The binder covered a mostly helical surface of a bacterial cytochrome c, where exposed leucines lay between an arginine and a stretch of accessible backbone, with loops along the rim.

Target sequence: MIAARSMLFAAMLLIATSSLRADPRTDYLLHCSGCHLPDGTGHSPQVPTLHDVIGRLVAEPAGRSYIVRVPGASQVPIDDKRLTELVNWILTEFNSDTLPENFRLLTEREVKRARDEVLADPARYRAENFPDY

The starting design was a minibinder of 75 residues in four helices: SIKEKLLIMQDILKIAIIAGYLSLGGDDKEELLDLFENGPKNHEKGMKLNKEVQKIVKKNPLFFSILFFIMKIFL

Co-folded model of the target and the binder:
Amino acid sequence: MIAARSMLFAAMLLIATSSLRADPRTDYLLHCSGCHLPDGTGHSPQVPTLHDVIGRLVAEPAGRSYIVRVPGASQVPIDDKRLTELVNWILTEFNSDTLPENFRLLTEREVKRARDEVLADPARYRAENFPDY
Amino acid sequence: SIKEKLLIMQDILKIAIIAGYLSLGGDDKEELLDLFENGPKNHEKGMKLNKEVQKIVKKNPLFFSILFFIMKIFL
Repeated sequence: MIAARSMLFAAMLLIATSSLRADPRTDYLLHCSGCHLPDGTGHSPQVPTLHDVIGRLVAEPAGRSYIVRVPGASQVPIDDKRLTELVNWILTEFNSDTLPENFRLLTEREVKRARDEVLADPARYRAENFPDY
Repeated sequence: SIKEKLLIMQDILKIAIIAGYLSLGGDDKEELLDLFENGPKNHEKGMKLNKEVQKIVKKNPLFFSILFFIMKIFL
């Protein structure tokens, strides 16, 4: 009787600890969808779509850092590991048709570095550095 | 199907956030509903919504941990 209650209590604790912040879909809904909508489409022109264009941007090293350097990504209150999983999920879910054939997932190191280099004016930076995108 | 799952998850999350807001003594449910409706149309409102959602989740950690686990398992 006592051993069974202890095992049930331990299982509940394991479930509670293992479920926290492990799902990029939940992180997306909590931190991104208020502006970009659940499907990533946003509301042009004020809130850009997360579809297609950022998949093309990540073909370039500067584009890989840019998508994290925007304040909406860099300042999300989750750790580097969670943010890396979230950004890679956005890329693979909303940009599968535009990712380069040799695309490799962003690394936690890339994300950590980009978070230290937050852009004050991301729209200007994008226009100046990715005019064709 | 991922779009359908995300829409279901968002509906569940919206209800849970409203309940969490009220349980914390929130007294302006109509402003919170306005943020949900108009966040996509207005960047400032969308940012305010994200901030409120993050605050409510942070202040109700056990409830949202269980909710997120359930959604992960069944959706």

All structures and outcomes here came from computational prediction of the interface, and none was confirmed by experiment. Mutations always refer to the binder, and target residues are marked as such.

## Design 1: M9E and F68I

M9, in helix 1, lay against target R25 and L29, and F68, in helix 4, against target T26 and L30. Mutating them to glutamate and isoleucine put the design behind the start in the prediction. No reliable pose emerged. Lost hydrophobic cover was a plausible cause, though neither mutation could be singled out.

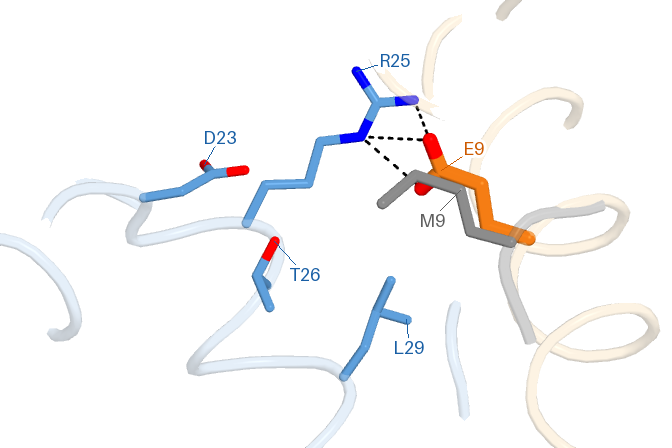
M9E near target R25, T26 and L29, with the old side chain gray, the new one orange and target residues blue. These views use one predicted model apiece and draw its polar contacts as dashes; the text counts only contacts that most of the models share.

## Design 2: V53K

V53, in helix 3, rested on target L30. With lysine there, the variant came out ahead in the prediction and became the working design. K53 kept that contact and added hydrogen bonds to target S33 and the backbone of target L29. A polar residue probably suited this edge of the leucine patch better than valine.

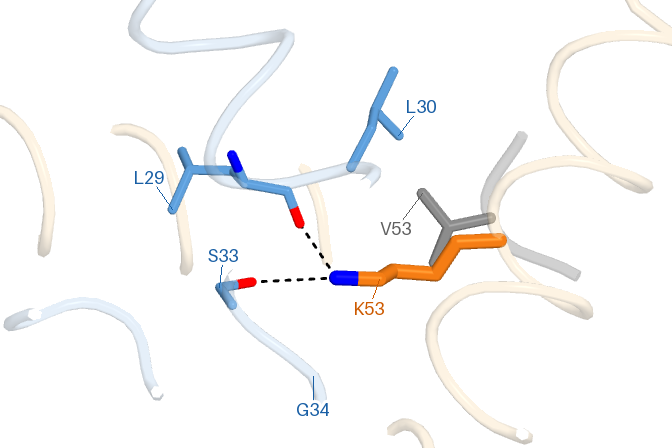
V53K beside target L29, L30, S33 and G34.

## Design 3: N50L

N50, in helix 3, leaned on target H31 and hydrogen-bonded to the backbone of target H31 and G34. Leucine in its place fell far behind in the prediction, and the binder could not be placed with confidence. Although similar in size, leucine has no side-chain amide, so losing those bonds was the likely cause.

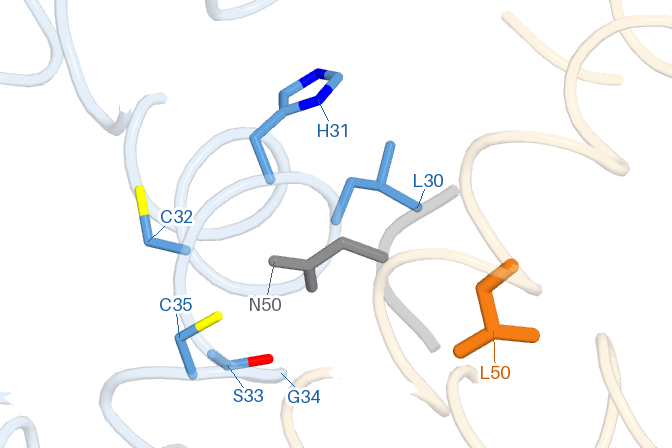
N50L laid onto the earlier design's pose, near target H31 and G34.

## Design 4: P40S

P40, in helix 2, only grazed target G34, L37 and H43. The serine variant came out ahead in the prediction and was carried forward. S40 settled against target L37 and formed a backbone-to-backbone hydrogen bond with target G34. A small residue free of proline's ring may have let the chains fit more closely.

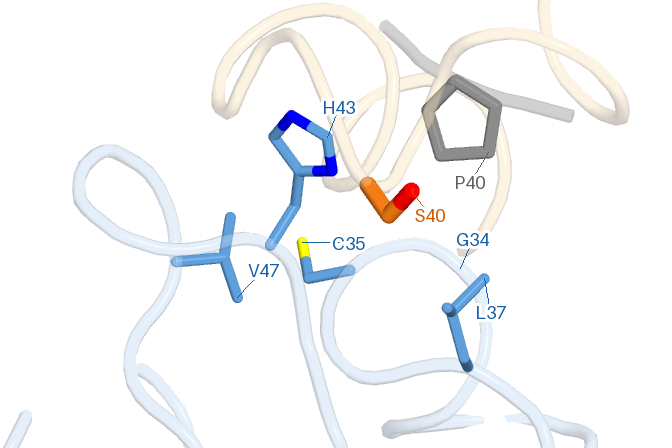
P40S near target G34 and L37, with the old binder laid onto the new pose.

## Design 5: Q10F and K72M

Q10, in helix 1, touched target P38, while K72, in helix 4, touched target D23. The prediction placed the phenylalanine and methionine pair behind the working design. F10 additionally reached target L29, and M72 target L20, but binder K3 lost its salt bridge to target D39. Weaker charge pairing may have outweighed the added packing, with each mutation's share unknown.

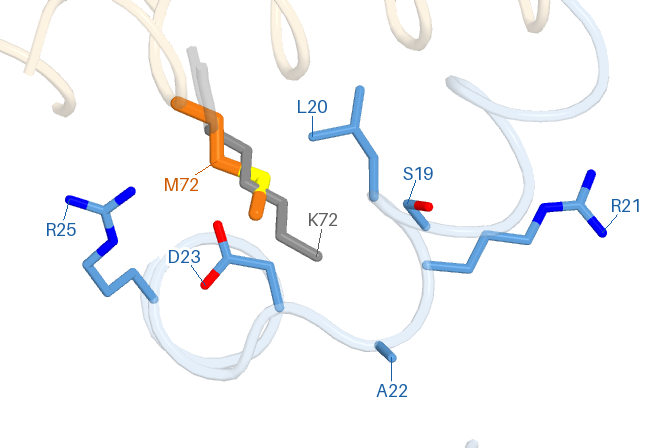
K72M near target S19, L20 and D23.

## Design 6: N50Y

Tyrosine replaced N50, the asparagine bonded to the target backbone at H31 and G34. This design came out far behind in the prediction and had no dependable pose. Tyrosine can form hydrogen bonds, but its hydroxyl sits beyond a bulky ring, probably too far out to stand in for the short amide.

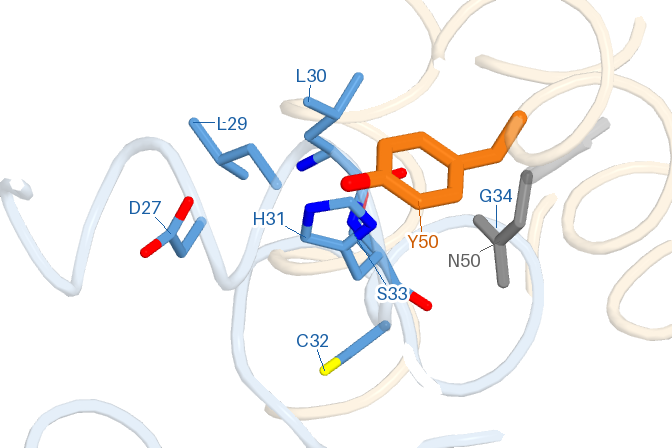
N50Y laid onto the earlier design's pose, near target L30, H31 and G34.

## Design 7: M71R and L75H

M71, in helix 4, brushed target R25 and T26, and the terminal L75 hydrogen-bonded through its backbone to target R25. Arginine and histidine at these positions left the design far behind in the prediction. Its placement was too uncertain to give contacts. Repulsion between R71 and target R25 was one possible cause, but the histidine could also have contributed.

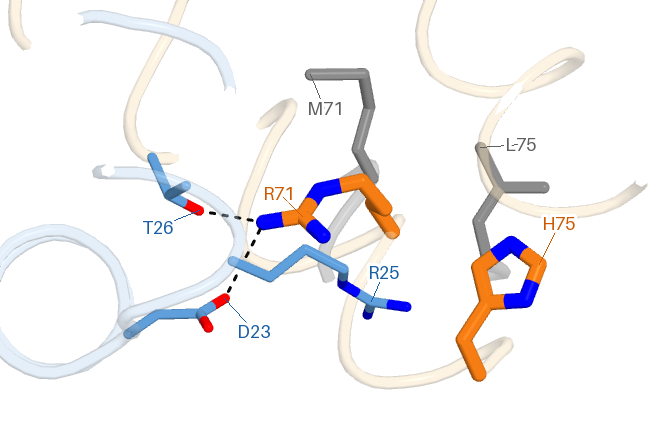
M71R and L75H near target D23, R25 and T26.

## Design 8: M9R

M9, which covered target R25 and L29, was mutated to arginine. In the prediction, the variant came out behind. R9 kept both contacts, formed a salt bridge with target D23 and hydrogen-bonded to target T26, but it also brought positive charge close to target R25. That repulsion, with contacts lost at binder I2 and K3, seemed to outweigh the new bonds.

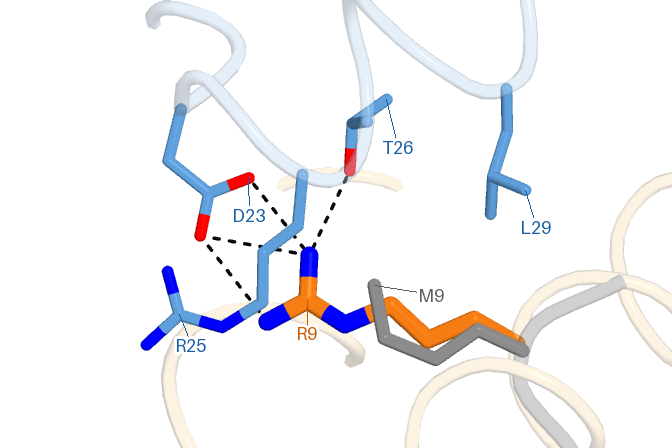
M9R among target D23, R25, T26 and L29.

## Design 9: K41F and H43S

K41, in helix 2, lay on target H43, while the binder's own H43, in helix 3, scarcely reached target C35. With phenylalanine and serine, the design finished behind in the prediction. F41 kept the same partner and S43 only skimmed target C35 and V47. Binder M47 and V57 lost their packing on target C35 and L30, respectively, which may explain the setback.

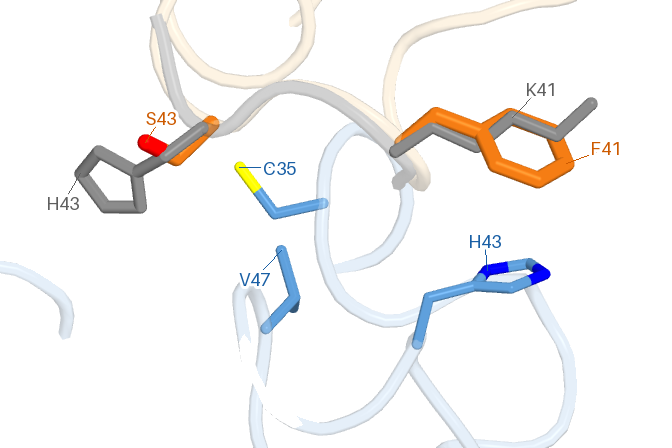
K41F and H43S near target C35, H43 and V47.

## Design 10: M9I and K72D

Isoleucine replaced M9 over target R25 and L29, and aspartate replaced K72 beside target D23. Together they came out far behind in the prediction. I9 kept methionine's partners. D72 formed a salt bridge with target R21 but sat near the like charge of target D23, and binder I2 and K3 lost contacts. The charge reversal was the likelier cause, though it was not tested alone.

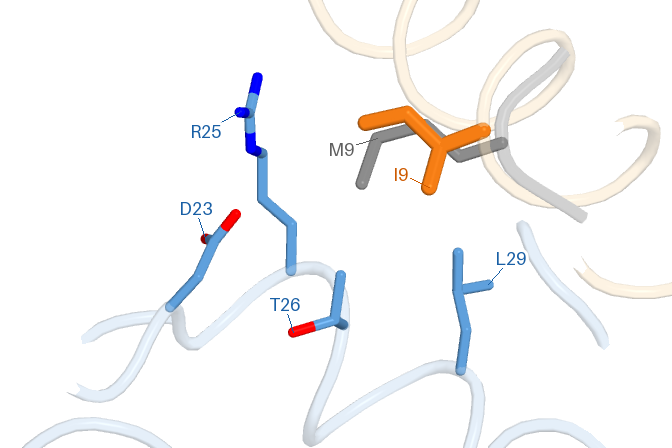
M9I near target D23, R25, T26 and L29.

## Design 11: Q10Y and H43P

Q10 touched target P38, and binder H43 had only marginal contact with target C35. Tyrosine and proline brought the design out ahead in the prediction, and both entered the working design. Y10 spanned target L29 and P38, P43 met target Q46 and V47, and K53 gained a hydrogen bond to the backbone of target L30. Broader packing at either mutated site could have accounted for the gain.

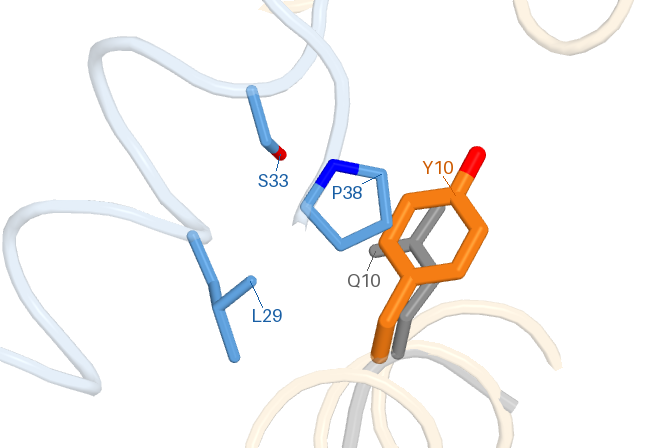
Q10Y near target L29, S33 and P38.

## Design 12: F69L

F69, in helix 4, rested against target S19. The leucine variant came out about level in the prediction and was not kept. L69 hardly reached that serine, which suggested that the ring's contact at this edge had contributed little.

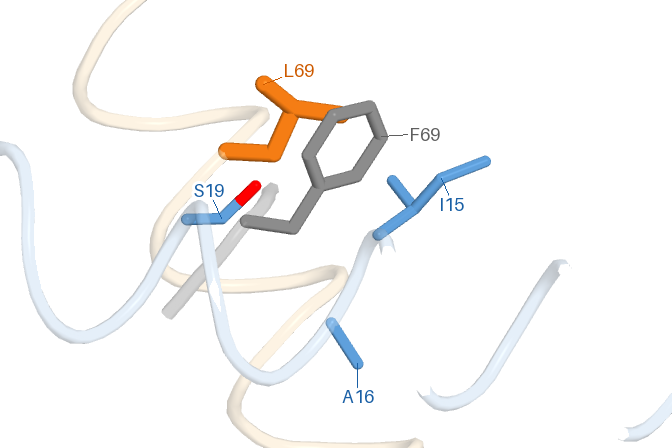
F69L near target I15, A16 and S19.

## Design 13: Y10R

Y10, bridging target L29 and P38, was changed to arginine. The prediction put this variant behind the working design. R10 held on to target P38 but lost target L29, and binder L6 parted from target F94. An aromatic ring probably covered these nonpolar residues better than a flexible, charged chain.

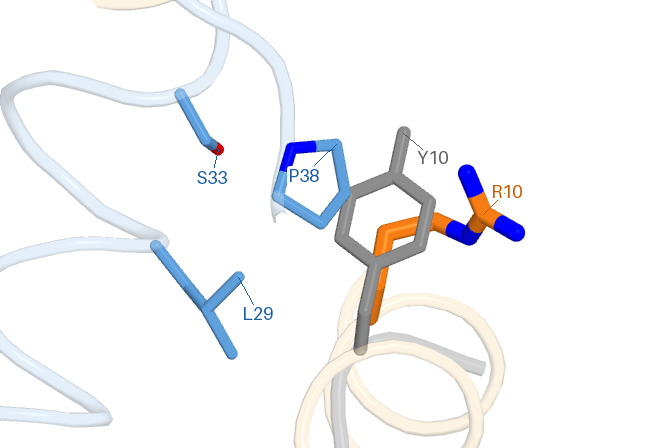
Y10R near target L29, S33 and P38.

## Design 14: S40L

S40 sat against target L37. Leucine at this position came out far behind in the prediction, with no trustworthy pose. Despite the hydrophobic neighbor, there was probably too little room for a larger, branched side chain so near the target backbone.

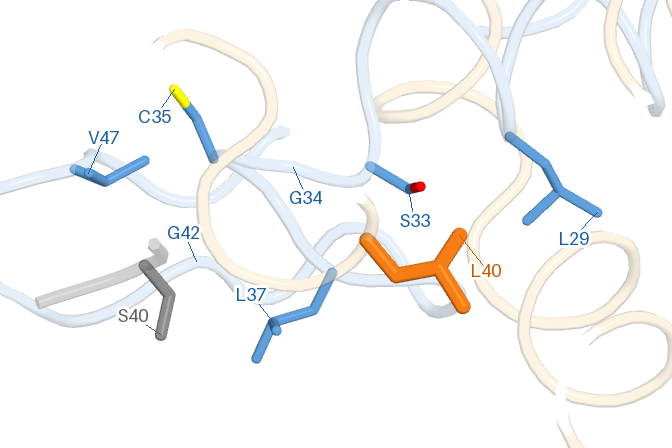
S40L laid onto the earlier design's pose, near target G34, C35 and L37.

## Design 15: N50F and L75W

N50 bonded to the target backbone at H31 and G34, and the backbone of L75 to target R25. With phenylalanine and tryptophan, the design landed far behind in the prediction, and its pose was unresolved. The other mutations of N50 suggested that losing the amide was enough to explain this, leaving the effect of tryptophan unknown.

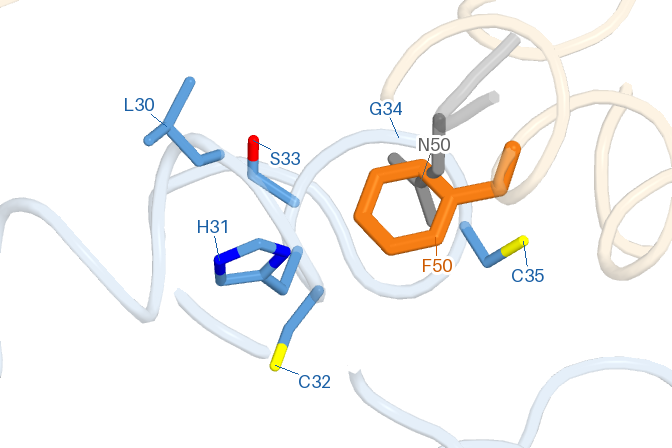
N50F near target H31, S33 and G34.

## Design 16: I2E and M9I

In helix 1, I2 touched target R25, W89 and E93, and M9 touched target R25 and L29. Glutamate and isoleucine came out roughly even with the working design in the prediction, and neither was adopted. E2 made only glancing contacts, while I9 preserved methionine's. Isoleucine thus appeared tolerable, pointing further toward K72D as the liability in design 10.

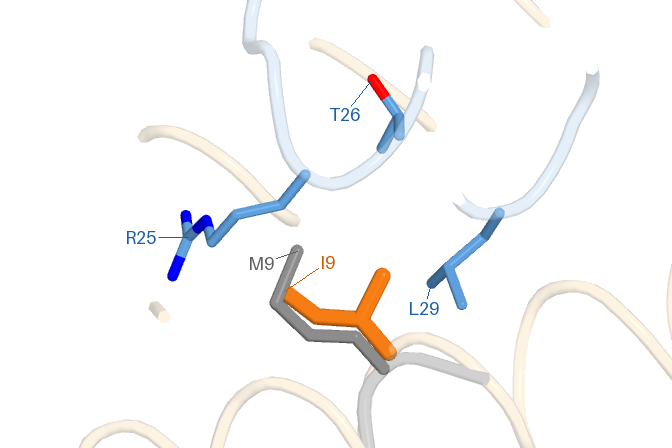
M9I beside target R25, T26 and L29.

## Design 17: L13Y

L13, in helix 1, lay on target L29. Mutating it to tyrosine sent the design far behind in the prediction. Y13 reached both target L29 and L30, but binder I2 and L6 left target R25, and K53 lost its bond to the backbone of target L30. The larger ring may have displaced its neighbors, although the contacts did not fully explain so large a drop.

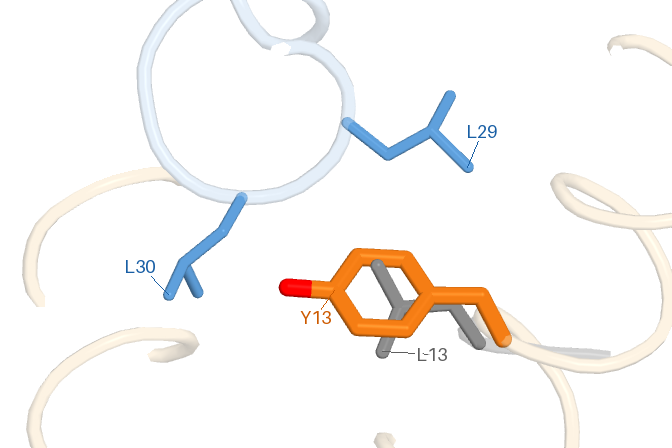
L13Y beside target L29 and L30.

## Design 18: K53N

K53 lay across target L30 and hydrogen-bonded to target S33 and the backbone of target L29 and L30. Asparagine came out about level in the prediction, so lysine stayed. N53 made only faint contact with the two leucines. Lysine's bonds therefore seemed dispensable, and its earlier gain may have owed more to replacing valine with a polar residue.

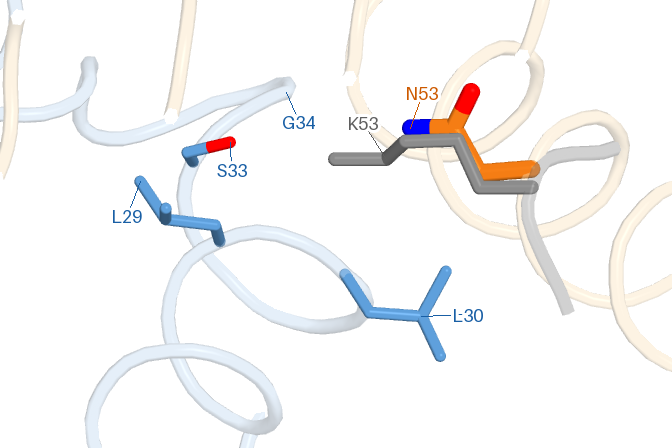
K53N near target L29, L30, S33 and G34.

## Design 19: K5E

K5, in helix 1, was just within reach of target R25. Reversing its charge with glutamate left the prediction essentially unchanged, and the mutation was not retained. E5 formed a salt bridge with that arginine, but such pairs often add little at an exposed rim, where water competes for both charges.

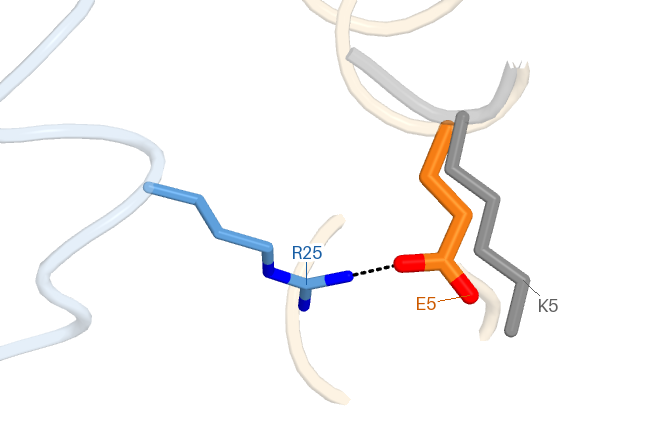
K5E beside target R25.

## The best design and what the predictions favored

Design 11, carrying Q10Y, P40S, H43P and V53K, was the best overall. It came out far ahead of the start in the prediction, with a confidently modelled interface.

Its sequence: SIKEKLLIMYDILKIAIIAGYLSLGGDDKEELLDLFENGSKNPEKGMKLNKEKQKIVKKNPLFFSILFFIMKIFL

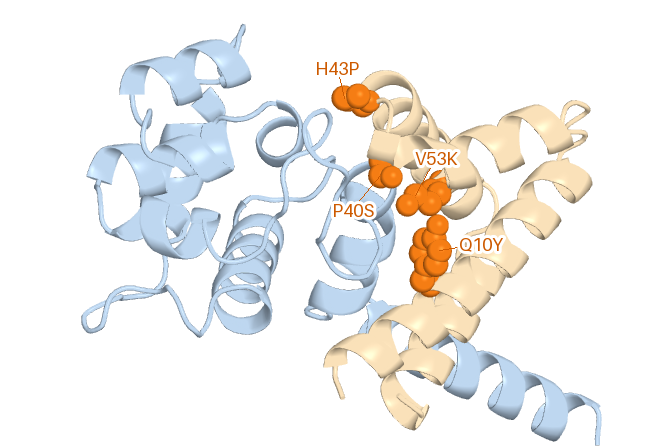
The whole final complex, with the target pale blue, the binder pale orange and side chains that differ from the start as orange spheres.

The predictions favored a close, polar fit along the target backbone from H31 to G34. That meant asparagine at binder position 50 and a small residue, serine, at 40, with leucine or aromatic replacements faring very poorly wherever they were tried. At position 53, lysine or asparagine served about equally.

Over target R25, L29 and P38, they favored uncharged packing from helix 1: methionine or probably isoleucine at 9, tyrosine over arginine at 10, and leucine over the bulkier tyrosine at 13. Proline at 43, facing target Q46 and V47, was supported only in combination with Y10. Binder positions 2, 5 and 69 appeared more forgiving.

The predictions argued against charge at position 9 and, less certainly because the mutations came in pairs, against arginine at 71 near target R25 or aspartate at 72 near target D23. No design that added a salt bridge came out ahead, and those that also placed like charges together fell behind.